Designing a minibinder against a Coemansia GSKIP domain-containing protein

The target is a GSKIP domain-containing protein from the fungus Coemansia, and the sequence used here may be one domain of it. Its site combines a group of acidic side chains with a leucine-rich helical stretch. The binder is a 66-residue minibinder, two helices joined by a loop.

Target sequence: MAGFTNGKDVEHEFALELQEHQYGIRSFTTPKVLRGQQHALQVESQLTLLDDVVVQVELDKRGYTMTSTSAAHLATYLNQPFEALTSLLLAISPEFQQAMHKNLQSKLAALARSQGEPSASDPSN

Starting binder: MKKEKKERLIKIVKKLFRQQIEEEEEKIERRAIRRGRKNYKRVIIEYVEFLIKIFYILLDYVYKVA

Folding the sequences together gives this model.
């Protein structure tokens, strides 16, 4: 059970990261623990990027690593670990960069609305 | 009036930037603890560098509205 608890921690981390970045990912598979040697915990997920490029991403102690891609021009990033999913996505997906910008624009609009809601009755004296 | 609106919007953009950094720092720290890593400053710096590029785009958009 302790080994599965550790594997579930890595699985949960990957799932949380995917959920937080879903505005910039077309789809992803549920992260699944790959069981290899006892000491290697690896969780994998297949992502479809916004440009329909399909990549296989693994999470382990070294970080996030793209292990396969449907786009030949991304081969230079194969098997290079990134410490954060954001860093990997920024490196391989211009469409994710655009989606992040749109997401921040939406947050900016929401923040501006909350700041611009003064009371209609100003003069309480 | 146009100048005051720009300054207010720039202030809001800076607030959003700070909020995004603070949220990501908390997540990076939690993930580092979970993975047993203590060297996570580089991850934060990398995130901030990319976020700055995005906020330059947002700031440029704000200036062009004028």
């Amino acid at each position: 059970m302790a080994g599965f608890t550790n594997g579930k921690d890595v699985e949960h981390e990957f799932a949380l990261e995917l959920q937080e970045h879903q505005y910039g990912i077309r789809s992803f598979t549920t992260p699944k623990v790959l069981r290899g040697q006892q000491h290697a915990l690896q969780v994998e997920s297949q992502l479809t990027l916004l440009d329909d490029v399909v990549v296989q991403v693994e999470l382990d102690k070294r970080g996030y690593t793209m292990t396969s891609t449907s786009a030949a021009h991304l081969a230079t990033y194969l098997n290079q670990p990134f410490e954060a999913l954001t860093s990997l996505l920024l490196a391989i997906s211009p469409e994710f960069q655009q989606a992040m910008h749109k997401n921040l624009q939406s947050k900016l609009a929401a923040l501006a609305r909350s700041q611009g809601e003064p009371s209609a009755s100003d003069p309480s004296n | 009036m146009k100048k005051e609106k720009k300054e207010r919007l720039i202030k809001i953009v800076k607030k959003l930037f700070r909020q995004q950094i603070e949220e990501e720092e908390e997540k990076i720290e939690r993930r580092a603890i979970r993975r047993g890593r203590k060297n996570y400053k580089r991850v934060i710096i990398e995130y901030v560098e990319f976020l700055i590029k995005i906020f330059y785009i947002l700031l440029d958009y704000v200036y062009k509205v004028a």

Every structure and every effect on binding described here comes from computation, not from an experiment. Each step makes replacements in the parent, which is the best binder so far.

Step 1. Binder I12 lies against target L108, L111, A112 and Q115, while binder R31 and R34 form salt bridges with target E17 and E13, respectively. What does I12V+R31L+R34K do? Prediction: The design ranks lower and is set aside. It has no reliable bound arrangement to inspect. Losing the charge at position 31 is a plausible cause, but the replacements cannot be judged separately.

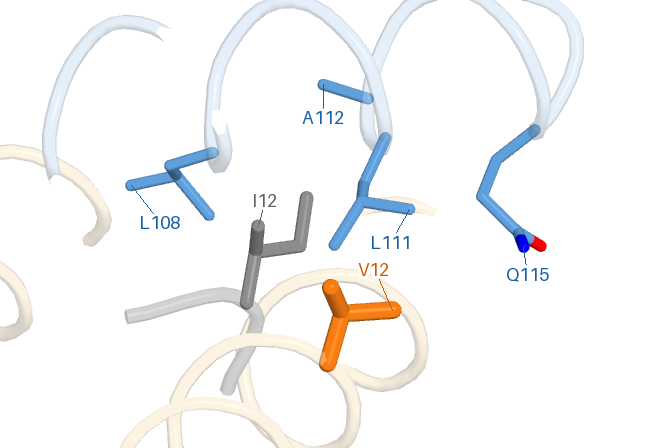
I12V beside target L108, L111, A112 and Q115, with the old side chain gray, the new one orange and target residues blue. Each close-up shows one of several predicted models, with close polar atoms joined by dashes; the text counts only contacts that most of the models share.

Step 2. Binder K15 touches target L111, binder L16 meets target L104, K107 and L108, and binder I54 rests on target M100 and L104. How does K15M+L16Q+I54L fare? Prediction: Affinity is predicted to fall, and the parent stays. The binder cannot be placed with confidence, though polar glutamine may be a poor partner for the leucines facing position 16.

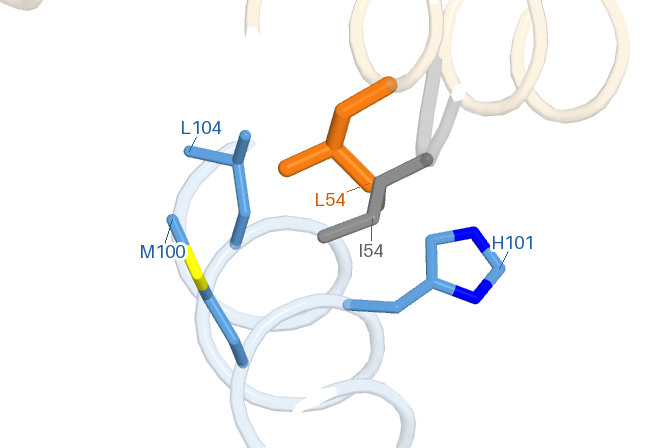
I54L with target M100, H101 and L104.

Step 3. Binder E24 grazes target T86, binder L51 grazes target M100 and L104, and binder R34 pairs with target E13. What follows from E24Q+R34K+L51A? Prediction: The combination is computed to be unfavorable and is dropped. No dependable complex emerges, so contacts cannot explain the result.

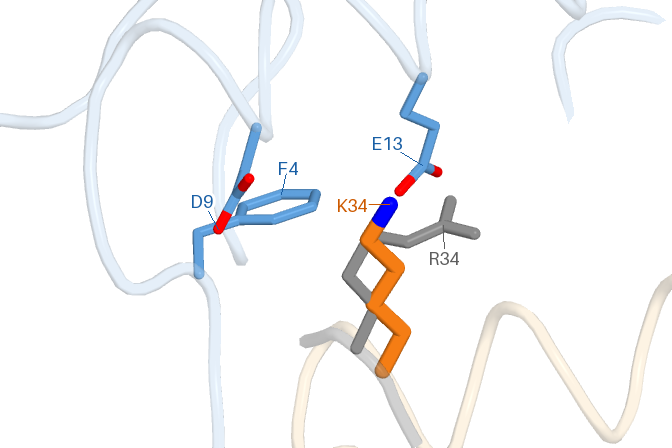
R34K near target F4, D9 and E13.

Step 4. Binder I12 sits among target L108, L111, A112 and Q115, and binder V43 touches target E83. What is the effect of I12L+V43A? Prediction: The modelled interface improves greatly, and this becomes the parent. L12 trades target L108 for E117, while A43 still touches target E83. Elsewhere, binder E24 gains a hydrogen bond to target T86, binder I28 reaches target A84 and binder R31 adds a salt bridge to target E20, although binder F55 leaves target L104. The reshaped side chains may let the helices seat better, but neither earns the credit alone.

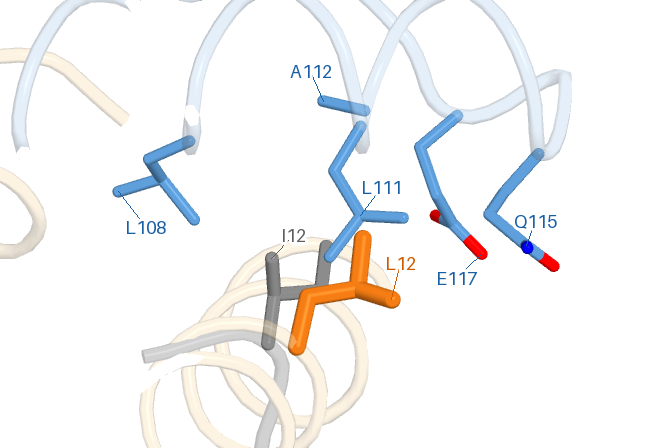
I12L with target L108, L111, A112, Q115 and E117.

Step 5. Binder R8 forms a salt bridge with target E117, and R37 in the binder's loop forms one with target E83. How does R8F+R37N compare? Prediction: Expected affinity is about the same, so the parent is retained. F8 lies against target A112, Q115, G116 and P118, and N37 makes no lasting contact. The binder shifts, and a new salt bridge from its K27 to target E17 may help offset the lost interactions.

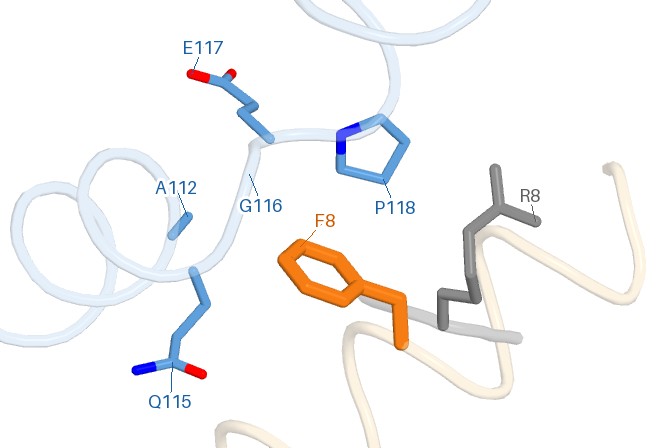
R8F among target A112, Q115, G116, E117 and P118.

Step 6. Binder R35 touches target F4, pairs with target E13 and E83, and hydrogen-bonds to the E83 backbone. Binder Y40 has no stable partner. What happens with R35Y+Y40A? Prediction: The pair is expected to reduce affinity and is not kept. Y35 rests on target K61, A40 stays out of contact, and the binder moves, losing its contact with target A84 and its hydrogen bond to T86. Neutral tyrosine probably cannot replace arginine between acidic side chains.

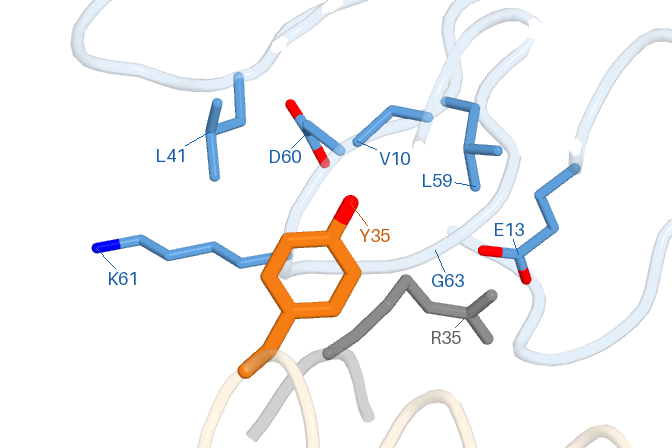
R35Y near target E13, L59, D60 and K61.

Step 7. Binder L12 contacts target L111, A112, Q115 and E117, binder I28 touches target A84, and binder R37 pairs with target E83. Where does L12Y+I28H+R37L rank? Prediction: It ranks far below the parent, which stays. With no trustworthy placement of the binder, crowding by the new rings is only a guess.

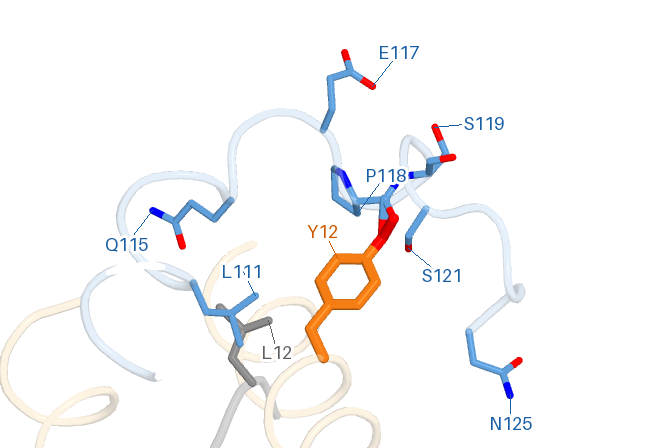
L12Y with target L111, Q115, E117 and P118.

Step 8. Binder L16 lies against target K107 and L108, while binder R35 and R37 both pair with target E83. What comes of L16I+R35Q+R37L? Prediction: Computed affinity falls sharply, and the design is discarded. Its bound position is uncertain. Removing positive charge opposite the acidic patch is a likely contributor, consistent with step 6, though the altered branching at position 16 could also matter.

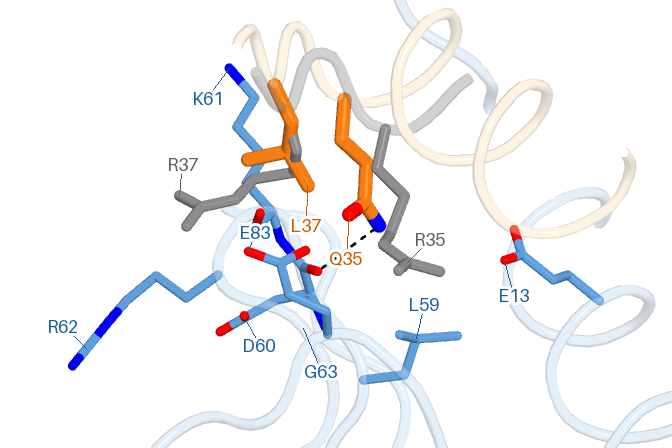
R35Q+R37L near target E13, K61, R62 and E83.

Step 9. Binder R8 still has its salt bridge to target E117. What does R8F do alone? Prediction: The ranking hardly moves, and the parent keeps R8. F8 touches target Q115 instead, which suggests that the salt bridge is dispensable or that the new contact makes up for it.

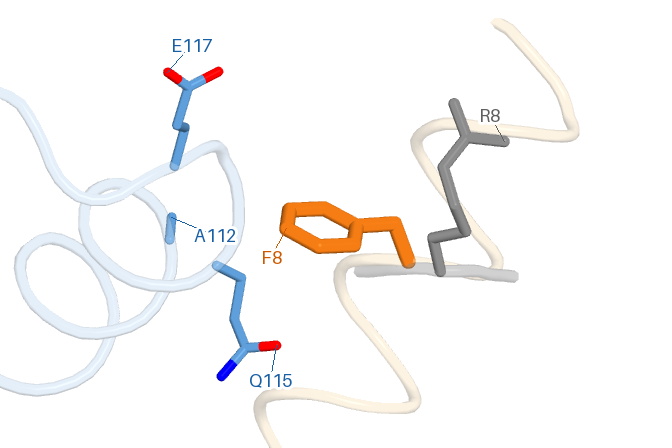
R8F beside target A112, Q115 and E117.

Step 10. Binder R8 and R37 pair with target E117 and E83, respectively, and binder I54 contacts target M100, H101 and L104. How does R8H+R37D+I54H turn out? Prediction: The modelled interface deteriorates, so the parent stands. H8 hydrogen-bonds to the backbone of target G116, D37 sits close to the likewise negative target E83, and H54 merely brushes target Q97. Charge repulsion and lost packing may both contribute.

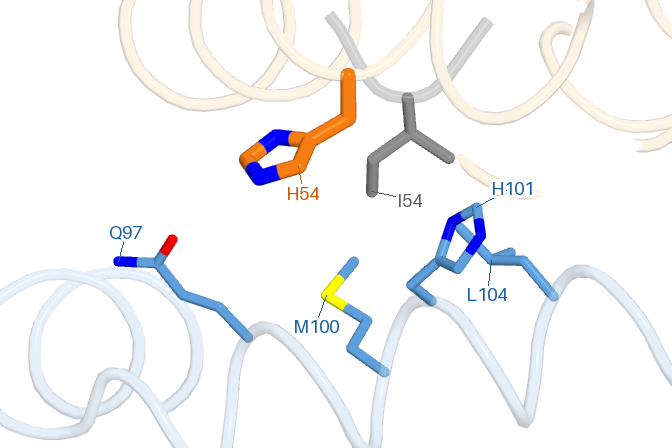
I54H with target Q97, M100, H101 and L104.

Step 11. With binder R37 paired to target E83 and binder I54 against target M100, H101 and L104, what does R37N+I54D bring? Prediction: It is computed to be unfavorable and is left behind. N37 hydrogen-bonds to target E83 and the K61 backbone, while D54 hydrogen-bonds to target H101 and touches L104. Because R37N is tolerated in step 5, suspicion falls on aspartate, whose charge may be costly to bury beside a leucine.

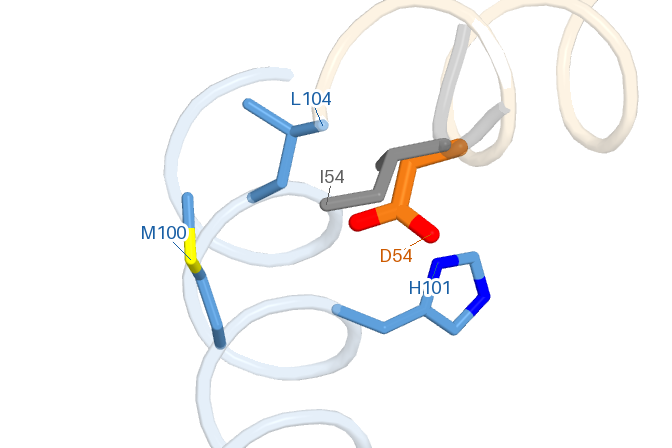
I54D beside target M100, H101 and L104.

Step 12. Binder L58, on the second helix, touches target Q105. What is the result of L58F? Prediction: This replacement is expected to enhance affinity and is carried forward. F58 keeps target Q105 and also reaches H101, L104 and L108, while binder Q20 settles against target K107. The gain belongs to this replacement, probably because the larger ring covers helical surface that leucine leaves open.

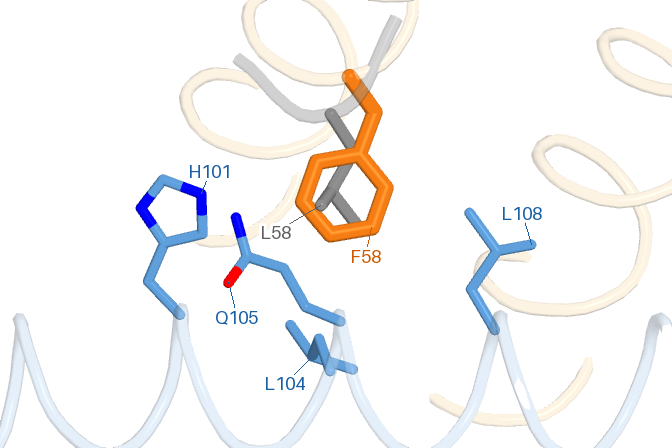
L58F with target H101, L104, Q105 and L108.

Step 13. Binder Y47 rests on target T86 and M100. How does the interface respond to Y47I? Prediction: Modelled affinity rises, giving a new parent. I47 keeps target T86 but not M100, and binder E46 gains a hydrogen bond to target S87. Binder E24 loses its bond to target T86, and binder I57 eases away from target H101. A smaller side chain may fit this spot more comfortably, but the contacts do not clearly explain the gain.

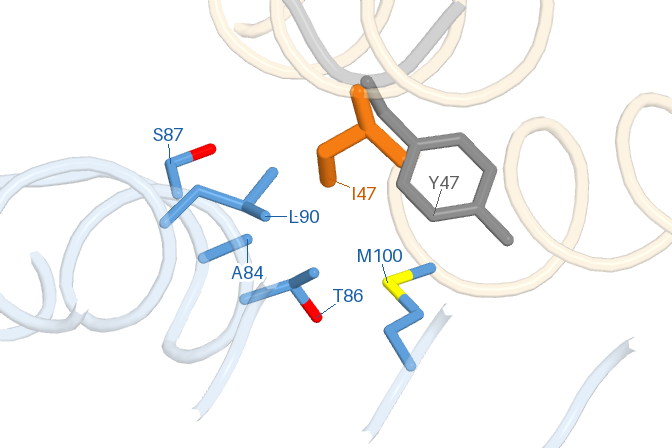
Y47I among target A84, T86, S87, L90 and M100.

Step 14. Binder E46 now hydrogen-bonds to target S87, binder I54 touches target H101 and L104, and binder Y61 has no persistent contact. What about E46A+I54Q+Y61Q? Prediction: The design ranks higher, and all three replacements join the parent. Q54 keeps isoleucine's neighbors and adds a hydrogen bond to target H101. A46 skims target S87 and L90, Q61 skims target H101 and Q105, and binder I47 gains contact with target S87. Glutamine may offer the bond seen with aspartate without burying a charge, though its share of the gain is not isolated.

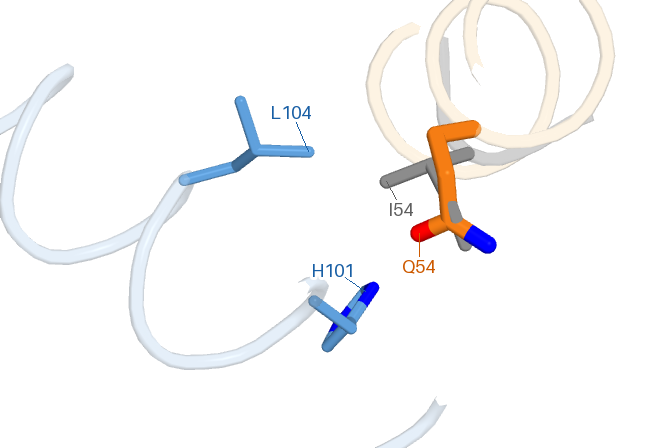
I54Q beside target H101 and L104.

Step 15. Binder K15 lies against target L111. What does K15Q do? Prediction: Computed affinity is essentially unchanged, and K15 stays. Q15 touches the same leucine, suggesting that this contact relies on the side chain's carbon stem more than on its charge.

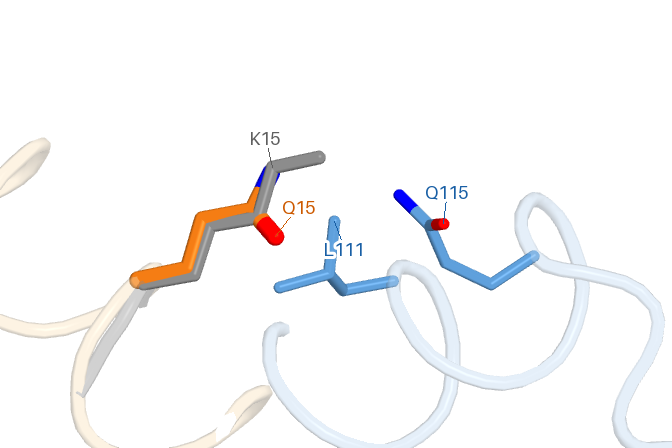
K15Q near target L111 and Q115.

Step 16. Binder L16 contacts target K107 and L108, and binder R31 forms salt bridges with target E17 and E20. How does L16Q+R31M fare? Prediction: The modelled interface deteriorates severely, and the parent is kept. Q16 only brushes target L111, while M31 touches target E13 and E17 without any charge pairing. Nonpolar packing and electrostatic attraction both appear to suffer, and either loss could dominate.

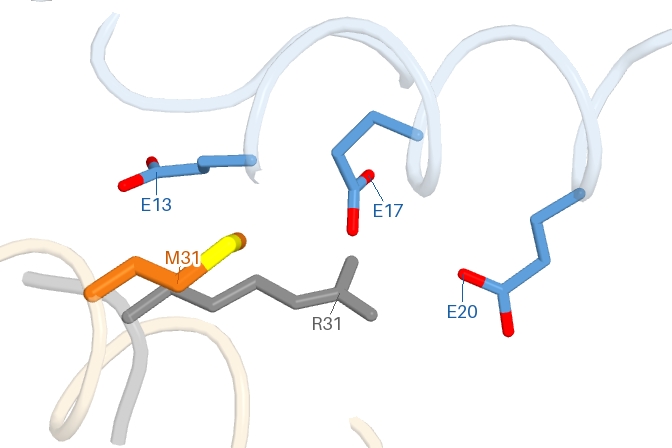
R31M with target E13, E17 and E20.

Step 17. In this parent, binder R8 has no regular contact, and binder F17 and L51 both touch target L104. What follows from R8N+F17Y+L51F? Prediction: The set is computed to be strongly unfavorable and is dropped. N8 remains unengaged, Y17 and F51 keep target L104, and F51 adds M100. Binder K15, I47 and F58 lose target L111, S87 and H101, respectively. Extra bulk around target L104 may disturb the fit, though these modest changes do not fully explain so large a drop.

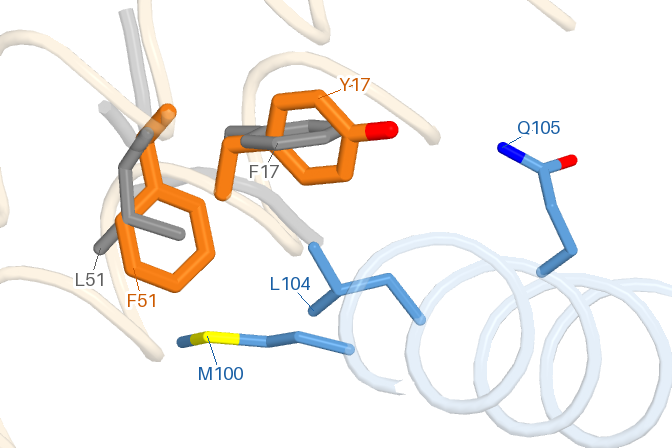
F17Y+L51F beside target M100, L104 and Q105.

Step 18. Binder I57 makes only glancing contact with target H101. Where does I57V rank? Prediction: It is about level with the parent, which is retained. V57 grazes the same histidine, so the removed carbon probably contributes little.

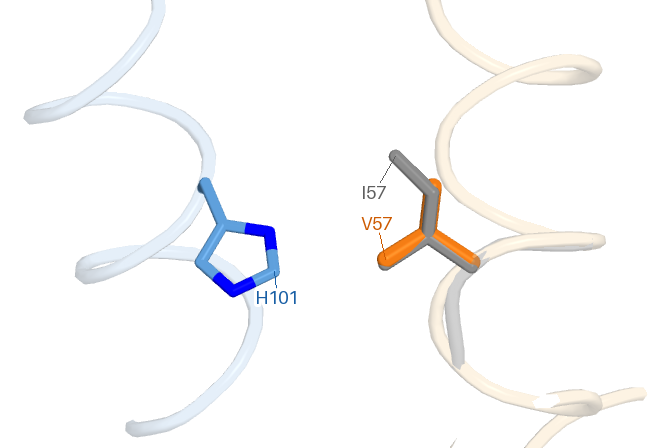
I57V near target H101.

Step 19. Binder K2 and R42 make no sustained contact with the target. What is the effect of K2T+R42K? Prediction: Expected affinity holds steady, and the parent stays. Neither new side chain engages the target, which likely explains the result.

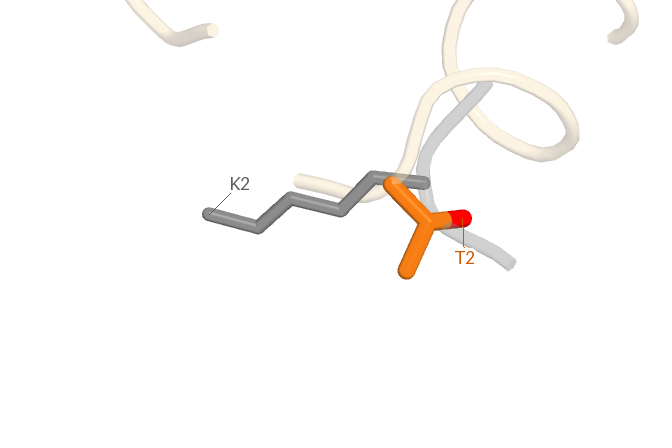
K2T, with no target residue close enough to be drawn.

The best design is the parent made in step 14. It carries I12L+V43A+E46A+Y47I+I54Q+L58F+Y61Q, ranks far above the start and has a confidently predicted interface.

Final binder: MKKEKKERLIKLVKKLFRQQIEEEEEKIERRAIRRGRKNYKRAIIAIVEFLIKQFYIFLDQVYKVA

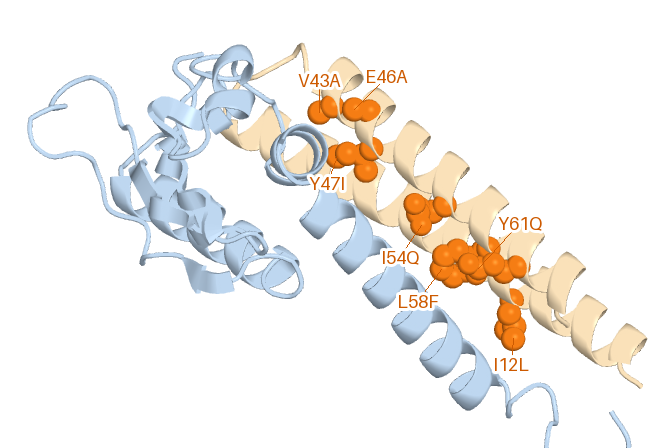
The whole final complex, with the target pale blue, the binder pale orange and side chains that differ from the start as orange spheres.

The predictions favor a binder that meets the target's acidic patch with positive charge. Binder K27, R31, R34, R35 and R37 face target E13, E17, E20 and E83. Designs replacing R31, R34 or R35 all rank lower, though always with other replacements present, while position 37 tolerates asparagine in one setting.

Along the target's leucine-rich helix, they favor nonpolar side chains of suitable shape: leucine at binder positions 12 and 16, F17 and L51 against target L104, and, most clearly, phenylalanine at 58. Between the two regions, they favor isoleucine over tyrosine at binder position 47. As parts of combinations, they also favor small alanines at 43 and 46, and a neutral glutamine at 54 that hydrogen-bonds to target H101.

The computed results argue against acidic side chains at binder positions 37 and 54, glutamine at 16, and added bulk at 12, 17, 28 and 51, although each warning rests on combined replacements. Binder positions 2, 8, 15, 42 and 57 appear to leave room for variation.